# Mutations in a minibinder against a bacterial DUF2829 domain-containing protein

Target, a bacterial DUF2829 domain-containing protein: MNKSVSKRNVAGYEGYVSWLPEAVFEKIYEEIKPAHDGFCFGQALRRLALGDCVQRRGWNGKGMHLFLVHGNAVNQALYNYLDDPDNTKHNTSVRDAIYMLTADNQLVPWVASQDDLLAKDWVVVD

Starting minibinder, 66 residues: SKEKEEEMKEIREKIKDYEKVIKFLKEELKNEDLSKEERKQKKPLIRIFEVFIKQTEKDLEKLEKE

The two are predicted to dock like this:
Amino acid sequence: MNKSVSKRNVAGYEGYVSWLPEAVFEKIYEEIKPAHDGFCFGQALRRLALGDCVQRRGWNGKGMHLFLVHGNAVNQALYNYLDDPDNTKHNTSVRDAIYMLTADNQLVPWVASQDDLLAKDWVVVD
Amino acid sequence: SKEKEEEMKEIREKIKDYEKVIKFLKEELKNEDLSKEERKQKKPLIRIFEVFIKQTEKDLEKLEKE
Repeated sequence: MNKSVSKRNVAGYEGYVSWLPEAVFEKIYEEIKPAHDGFCFGQALRRLALGDCVQRRGWNGKGMHLFLVHGNAVNQALYNYLDDPDNTKHNTSVRDAIYMLTADNQLVPWVASQDDLLAKDWVVVD
Repeated sequence: SKEKEEEMKEIREKIKDYEKVIKFLKEELKNEDLSKEERKQKKPLIRIFEVFIKQTEKDLEKLEKE
């Protein structure tokens, strides 16, 4: 058996085993926390899917938050209000996407950084 | 160029269409018969179309400067 193959497998097993117990502990502990405490991005994503807006406590911009755009609602509004039954002018399918409202009241598509994905200071906003 | 002018015209038409959608949404939100749930669904759409307008305006500005 090749030693580098064993190290790769052992590293995978060691990383997997070592990581899995800690990950389970952290998820259980976060679910016990009061709702006003910061939570991980996994819970932030669940809150976004439910229609809530979320932000990081570390964001220093007043009113900065994320929300999920439901693409089918946008597409239905385009169809309903522009009266284009063949949908030839606006045959643009909008997909679900997360947007950020910036501090200067601009909406921009949001791309998560590694810091955002690993953050535990997510909270729900109004 | 002719092709640039036509592209700019198409982009301006998109902006006008998005403005039209926003106008209709605002008029519907003035309707006293809308339920609270309908209002919750329609208000965020206005902001989404405002985003589309701003992004489309940036596209137009970029094209004008080429």

The site combined a helical stretch of the target (A73, V74, A77, L78, Y81), neighbouring strands (including H65, F67, V69 and L107) and loops bearing G51, D52 and H90. In the starting design, binder helix 1 lay against target L78, Y81, L82 and H90, while helix 2 reached from the helical stretch across to the strands.

All binding outcomes below rest on computed assessments of predicted structures, and nothing was measured. Each variant carried binder mutations made on the running best and was compared with it.

## 1. L45M+V51I

Bearing L45M+V51I, the binder was predicted to bind the target less strongly. In helix 2, L45 had packed against target A73 and V74, and V51 against target L107. The variant could not be placed reliably, so its contacts were unknown. Both mutations preserved hydrophobicity, suggesting that shape mattered at one or both positions. The starting design was kept.

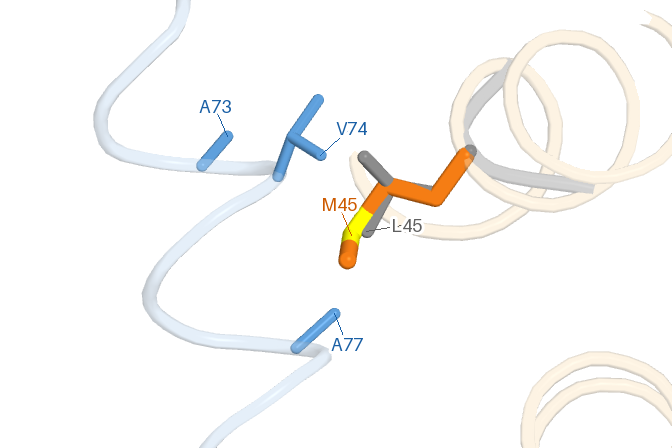
L45M with the variant overlaid on the earlier pose, near target A73, V74 and A77; close-ups show the old side chain in gray, the new one in orange and target residues in blue. Here and below, any dashes link polar atoms that lie close in one sampled model; the discussion ignores those that don't recur across predictions.

## 2. L25K+F49Q

When L25K+F49Q was introduced, predicted binding declined sharply. L25 in helix 1 had rested on target Y81, and F49 in helix 2 had covered target V74, A77 and L78. No dependable binding mode emerged. Charged or polar groups are costly to bury against nonpolar surfaces, which may explain the loss, although the two effects could not be separated. Neither mutation was retained.

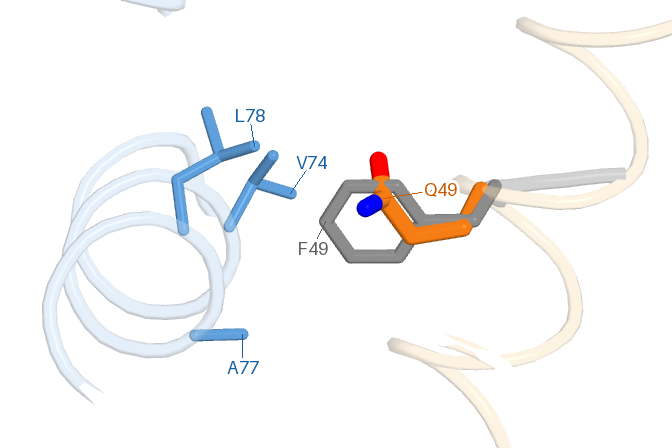
F49Q overlaid on the earlier pose, with target V74, A77 and L78.

## 3. I48V

The I48V mutant looked about equal to the running best in predicted binding. I48 in helix 2 had contacted target V69 and V74. Valine, shorter by one carbon, kept V69 and met target Y99 in place of V74. Exchanging one hydrophobic contact for another appeared neutral, and isoleucine stayed.

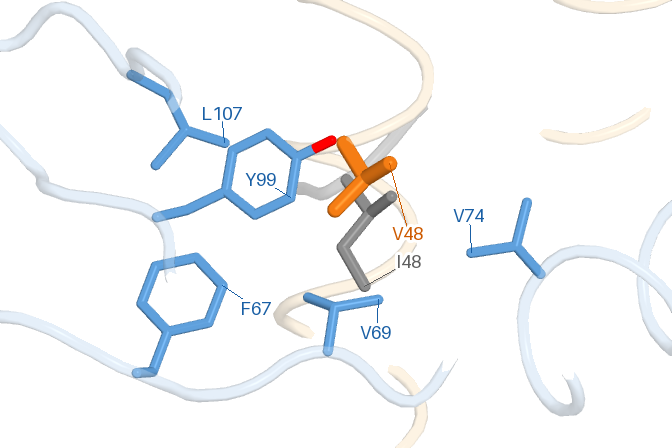
I48V among target F67, V69, V74, Y99 and L107.

## 4. Q55N

Q55N made predicted binding essentially no different. Q55 in helix 2 had only grazed target P109, and the shorter asparagine had no consistent partner on the target. So marginal a contact probably contributed little. The mutation was not adopted.

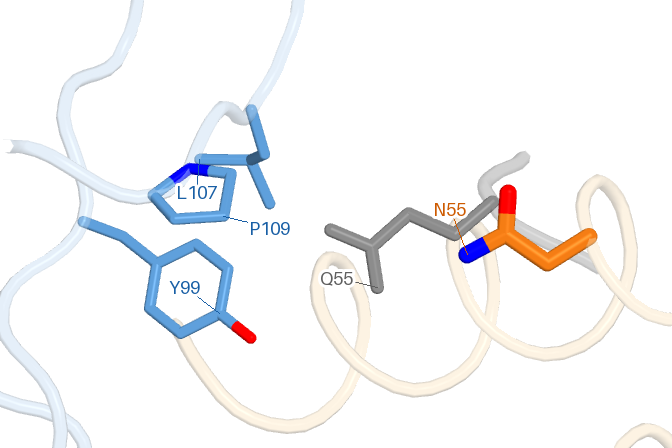
Q55N near target Y99, L107 and P109.

## 5. P44N+E64K

With P44N+E64K, the binder was expected to bind more strongly, and this variant became the running best. Neither original residue, both in helix 2, had engaged the target consistently. N44 formed a hydrogen bond to the backbone of target G51, whereas K64 remained out of contact. Binder R47 also began packing against target F67.

The new hydrogen bond offered a plausible explanation, as did the removal of proline, which lacks the backbone NH that helices use for hydrogen bonding. However, E64K altered the binder's net charge, and neither mutation was tested alone.

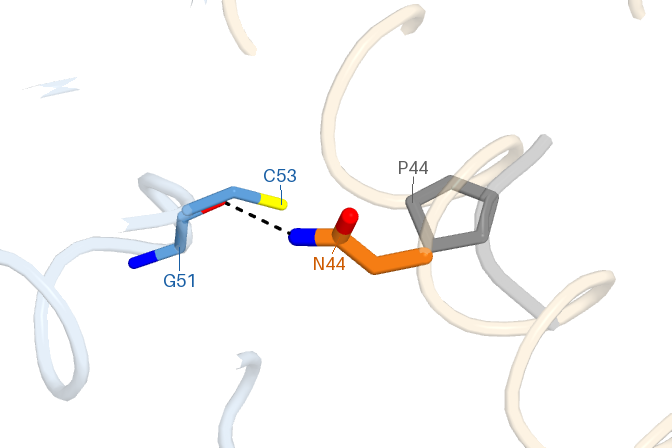
P44N beside target G51 and C53.

## 6. F24G

Once F24G was introduced into the running best, modelled binding improved, and the mutation was carried forward. F24 in helix 1 had packed against target Y81. With the ring gone, the backbone of G24 hydrogen-bonded to Y81, and binder V21 gained contact with target A77. Glycine usually destabilizes helices, but here it may have let helix 1 settle closer to the target.

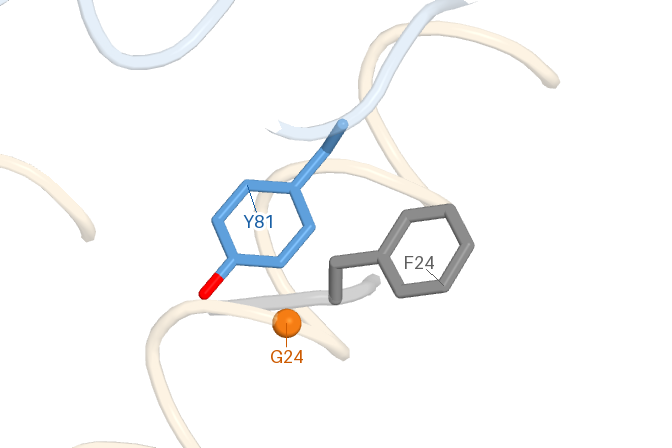
F24G next to target Y81.

## 7. K14H+L45Y

The K14H+L45Y mutant looked like a large step backward in the predictions and was discarded. K14 in helix 1 had lain against target H90, and L45 against target A73 and V74. The variant's position on the target was uncertain. Tyrosine may have been too bulky or polar for that small nonpolar patch, but K14H could also have been responsible.

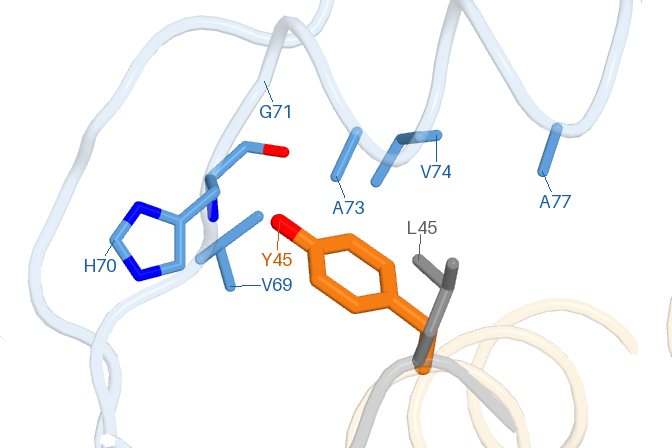
L45Y overlaid on the earlier pose, near target V69, H70, A73, V74 and A77.

## 8. F49H

F49H made predicted binding much weaker, so phenylalanine was kept. The phenyl ring had spanned target V74, A77 and L78, and the histidine variant yielded no trustworthy arrangement of the complex. Histidine is also aromatic, but it is smaller and carries polar nitrogens. This single mutation suggested that the patch needed a substantial nonpolar surface, which aromaticity alone did not supply.

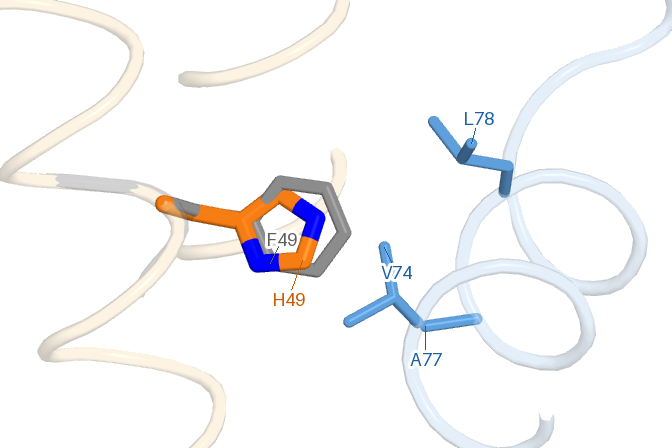
F49H overlaid on the earlier pose, with target V74, A77 and L78.

## 9. Y18M+E37L

Carrying Y18M+E37L, the binder was predicted to bind far less strongly. In the running best, Y18 in helix 1 had packed against target H90, and E37 in helix 2 against target L50. M18 made no lasting contact, and L37 only brushed L50 despite being more hydrophobic. Binder F52 gained contact with target L107, which apparently did not compensate. Either mutation could have driven the loss, and both were dropped.

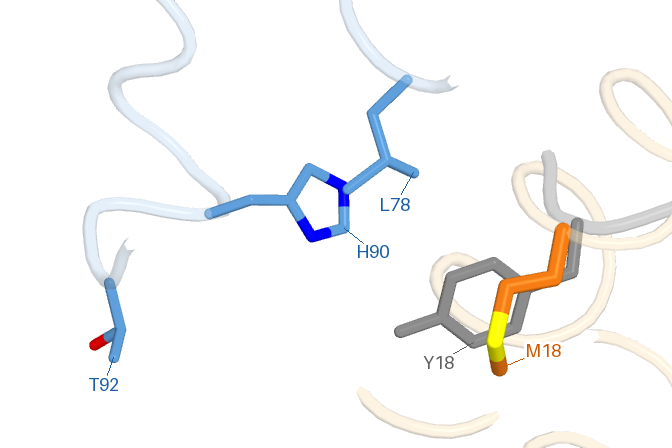
Y18M near target L78, H90 and T92.

## 10. Y18Q

When Y18Q alone was introduced, computed binding fell steeply. Like methionine, glutamine failed to maintain the contact with target H90. The backbone hydrogen bond from binder G24 to target Y81 disappeared as well. The broad, rigid tyrosine ring may have helped seat helix 1 in a way that flexible side chains could not. Y18 was retained.

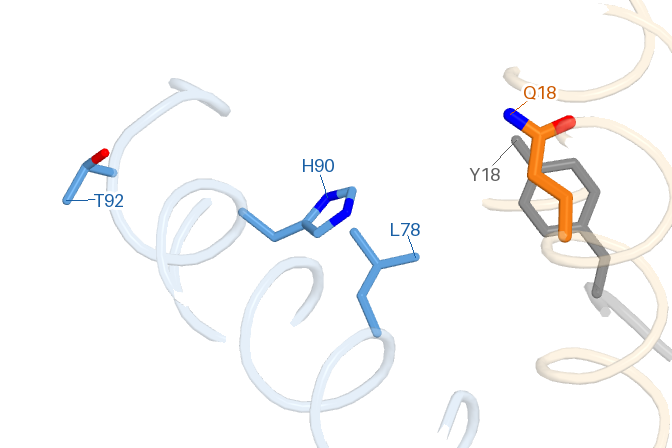
Y18Q near target L78, H90 and T92.

## 11. R47K+K54S

The R47K+K54S mutant looked like an improvement in predicted binding and became the running best. By this stage, R47 in helix 2 was hydrogen-bonded to target H65. K47 preserved that bond and laid its chain against target F67. Further along the helix, K54 had lacked a regular partner, while S54 lightly touched target N105.

Elsewhere, binder K40 gained packing against target D52 and binder I48 against target L107, although binder Y18 lost target H90. The smaller side chains may have let helix 2 fit the strands better, but the gain could not be assigned to either one.

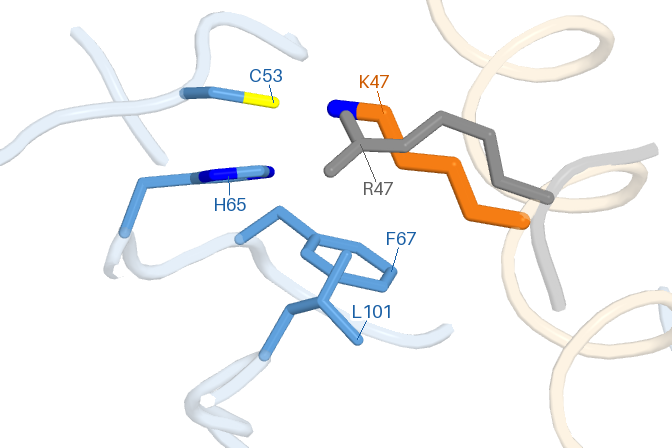
R47K among target C53, H65, F67 and L101.

## 12. I48V

I48V made predicted binding stronger on this background and was carried forward. I48 had contacted target F67, V69, V74 and L107. V48 kept all but V74, and binder E37 gained packing against target L50.

The same mutation had been neutral in variant 3, when this position was not packed against F67 or L107. The intervening mutations may have tightened its surroundings enough to favor the smaller side chain.

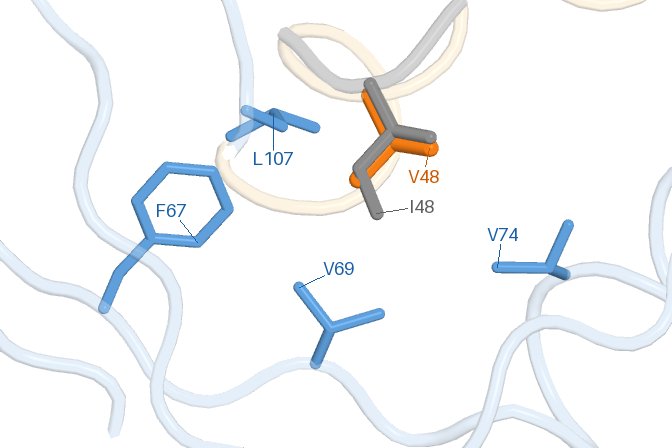
I48V among target F67, V69, V74 and L107.

## 13. L25Y+Q41N

With L25Y+Q41N in place, the binder was expected to bind much less strongly, and the pair was set aside. Y25 kept the leucine's contact with target Y81 and also reached target A77. In helix 2, Q41 had skimmed target A49, G51 and H70, while N41 skimmed only G51.

Binder V21 lost target A77 and L78, and binder L45 lost target V74. The larger ring may have wedged its neighbours away from the target helix, although Q41N could have contributed.

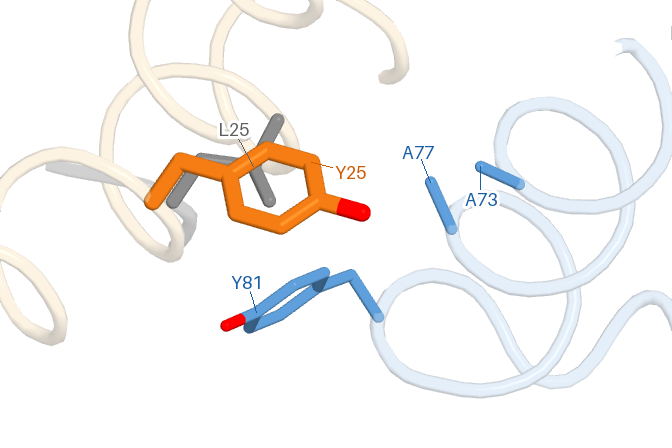
L25Y near target A73, A77 and Y81.

## 14. L25F+V51F

When L25F+V51F was introduced into the running best, predicted binding dropped markedly. Like tyrosine, F25 contacted target A77 and Y81, and binder V21 again lost A77. V51 had packed against target Q106 and L107, whereas F51 met target Y99 and P109 instead.

Binder E37 and K40 also lost their packing against target L50 and G51, respectively. Added bulk at one or both positions probably shifted the binder. Neither mutation was kept.

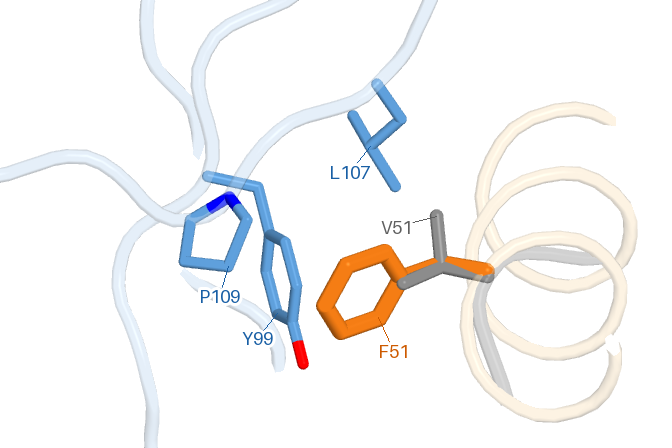
V51F with the old binder overlaid on the new pose, near target Y99, L107 and P109.

## 15. E13D+L25M

The E13D+L25M mutant looked like a step backward in modelled binding and was not retained. Position 13 in helix 1 stayed clear of the target with either acid. M25 still packed against target Y81, but the backbone of binder G24 lost its hydrogen bond to that residue. Methionine may have supported Y81 less well than leucine, or aspartate, a poorer helix former than glutamate, may have unsettled helix 1.

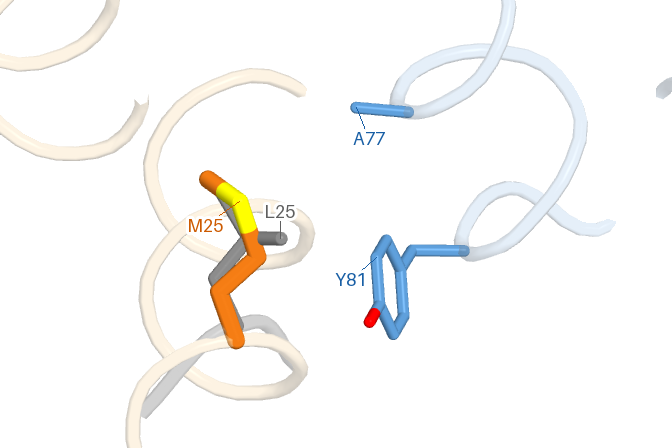
L25M beside target A77 and Y81.

## 16. G24L

G24L made computed binding far weaker, and glycine stayed. L24 packed against target Y81, as the original phenylalanine had, in place of the backbone hydrogen bond. Binder V21 lost target A77 and L78, and binder E37 lost target L50. Together with variant 6, this suggested that a bulky side chain here held the binder away from the target, costing more than its own packing returned.

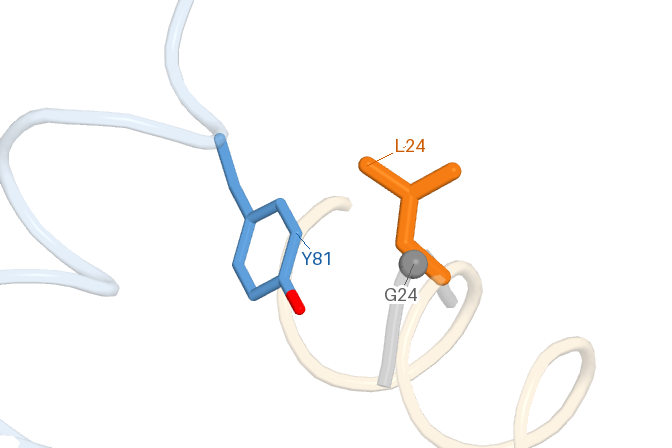
G24L next to target Y81.

## 17. F49V

Bearing F49V, the binder was predicted to bind less strongly. Valine held none of the phenylalanine's contacts with target V74, A77 and L78, although binder L25 gained contact with A77. The decline was milder than for histidine on an earlier background. Valine was suitably nonpolar but apparently too short to reach the patch, so F49 was retained.

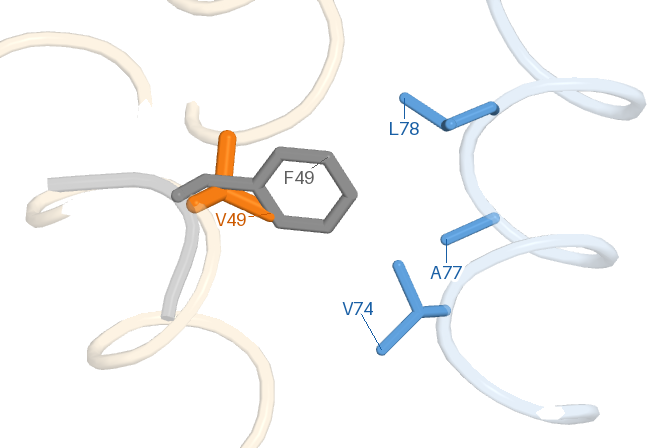
F49V near target V74, A77 and L78.

## 18. K40N

When K40N was introduced, predicted binding held roughly steady. K40 in helix 2 had packed against target G51 and D52 and formed a salt bridge with D52. N40 kept the G51 contact and hydrogen-bonded to D52. A neutral polar partner thus seemed to serve about as well as a charged one. The running best was left unchanged.

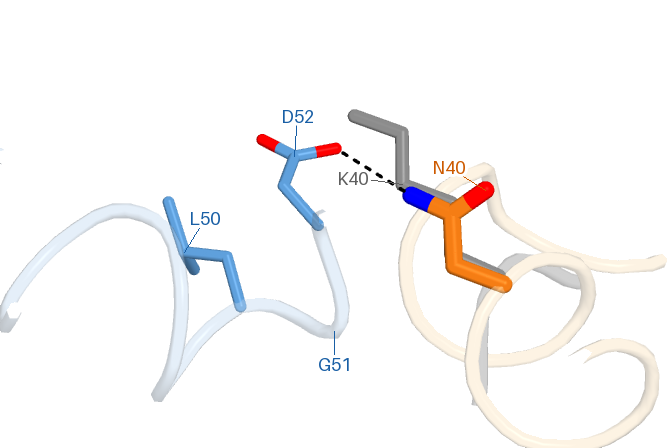
K40N beside target L50, G51 and D52.

## The final design and what the predictions favored

The overall best was variant 12, carrying F24G+P44N+R47K+I48V+K54S+E64K. It was predicted to bind far better than the starting design, with a confidently modelled interface.

Final design: SKEKEEEMKEIREKIKDYEKVIKGLKEELKNEDLSKEERKQKKNLIKVFEVFISQTEKDLEKLKKE

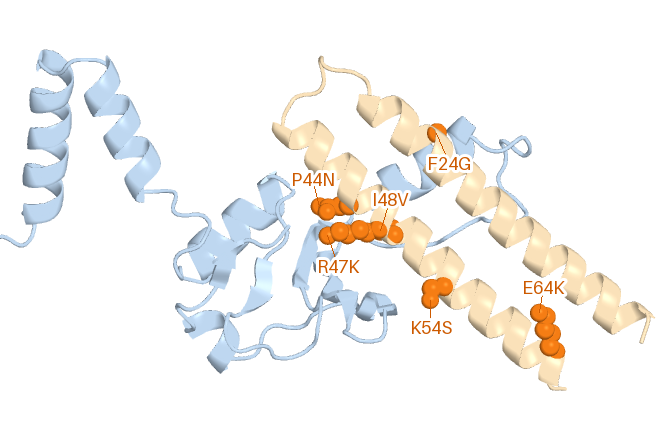
The whole final complex, with the target in pale blue, the binder in pale orange and side chains that differ from the start as orange spheres.

On helix 1, the predictions favored tyrosine at position 18, which lay against target L78 in the final model, and glycine at 24, whose backbone bonded to target Y81. Binder V21 packed against target A77, L78, Y81 and L82, while binder L25 and E28 also engaged Y81. Every variant replacing L25 fared worse, though each included a second mutation. Binder D17 hydrogen-bonded to target H90 throughout the comparison of start and finish, but was never varied.

On helix 2, they favored a large nonpolar ring at 49, over target V74, A77 and L78. Compact aliphatic residues surrounded it: L45 against target A73 and V74, V48 against target F67, V69 and L107, and V51 against target Q106 and L107. Support for L45 and V51 came only from double mutants.

Polar binder residues completed the interface, with N44 bonded to the backbone of target G51, K47 to target H65 and S54 to target N105. Each had arrived as half of a pair, so its individual value remained uncertain. Either lysine or asparagine at 40 suited target D52.

The predictions argued against polar or short side chains at 49, flexible replacements for Y18 and bulk at 24, and more tentatively against aromatic rings at 25, 45 and 51. Overall, they favored a binder that covered the nonpolar patch on the target helix while keeping nearby side chains small enough for both of its own helices to sit close.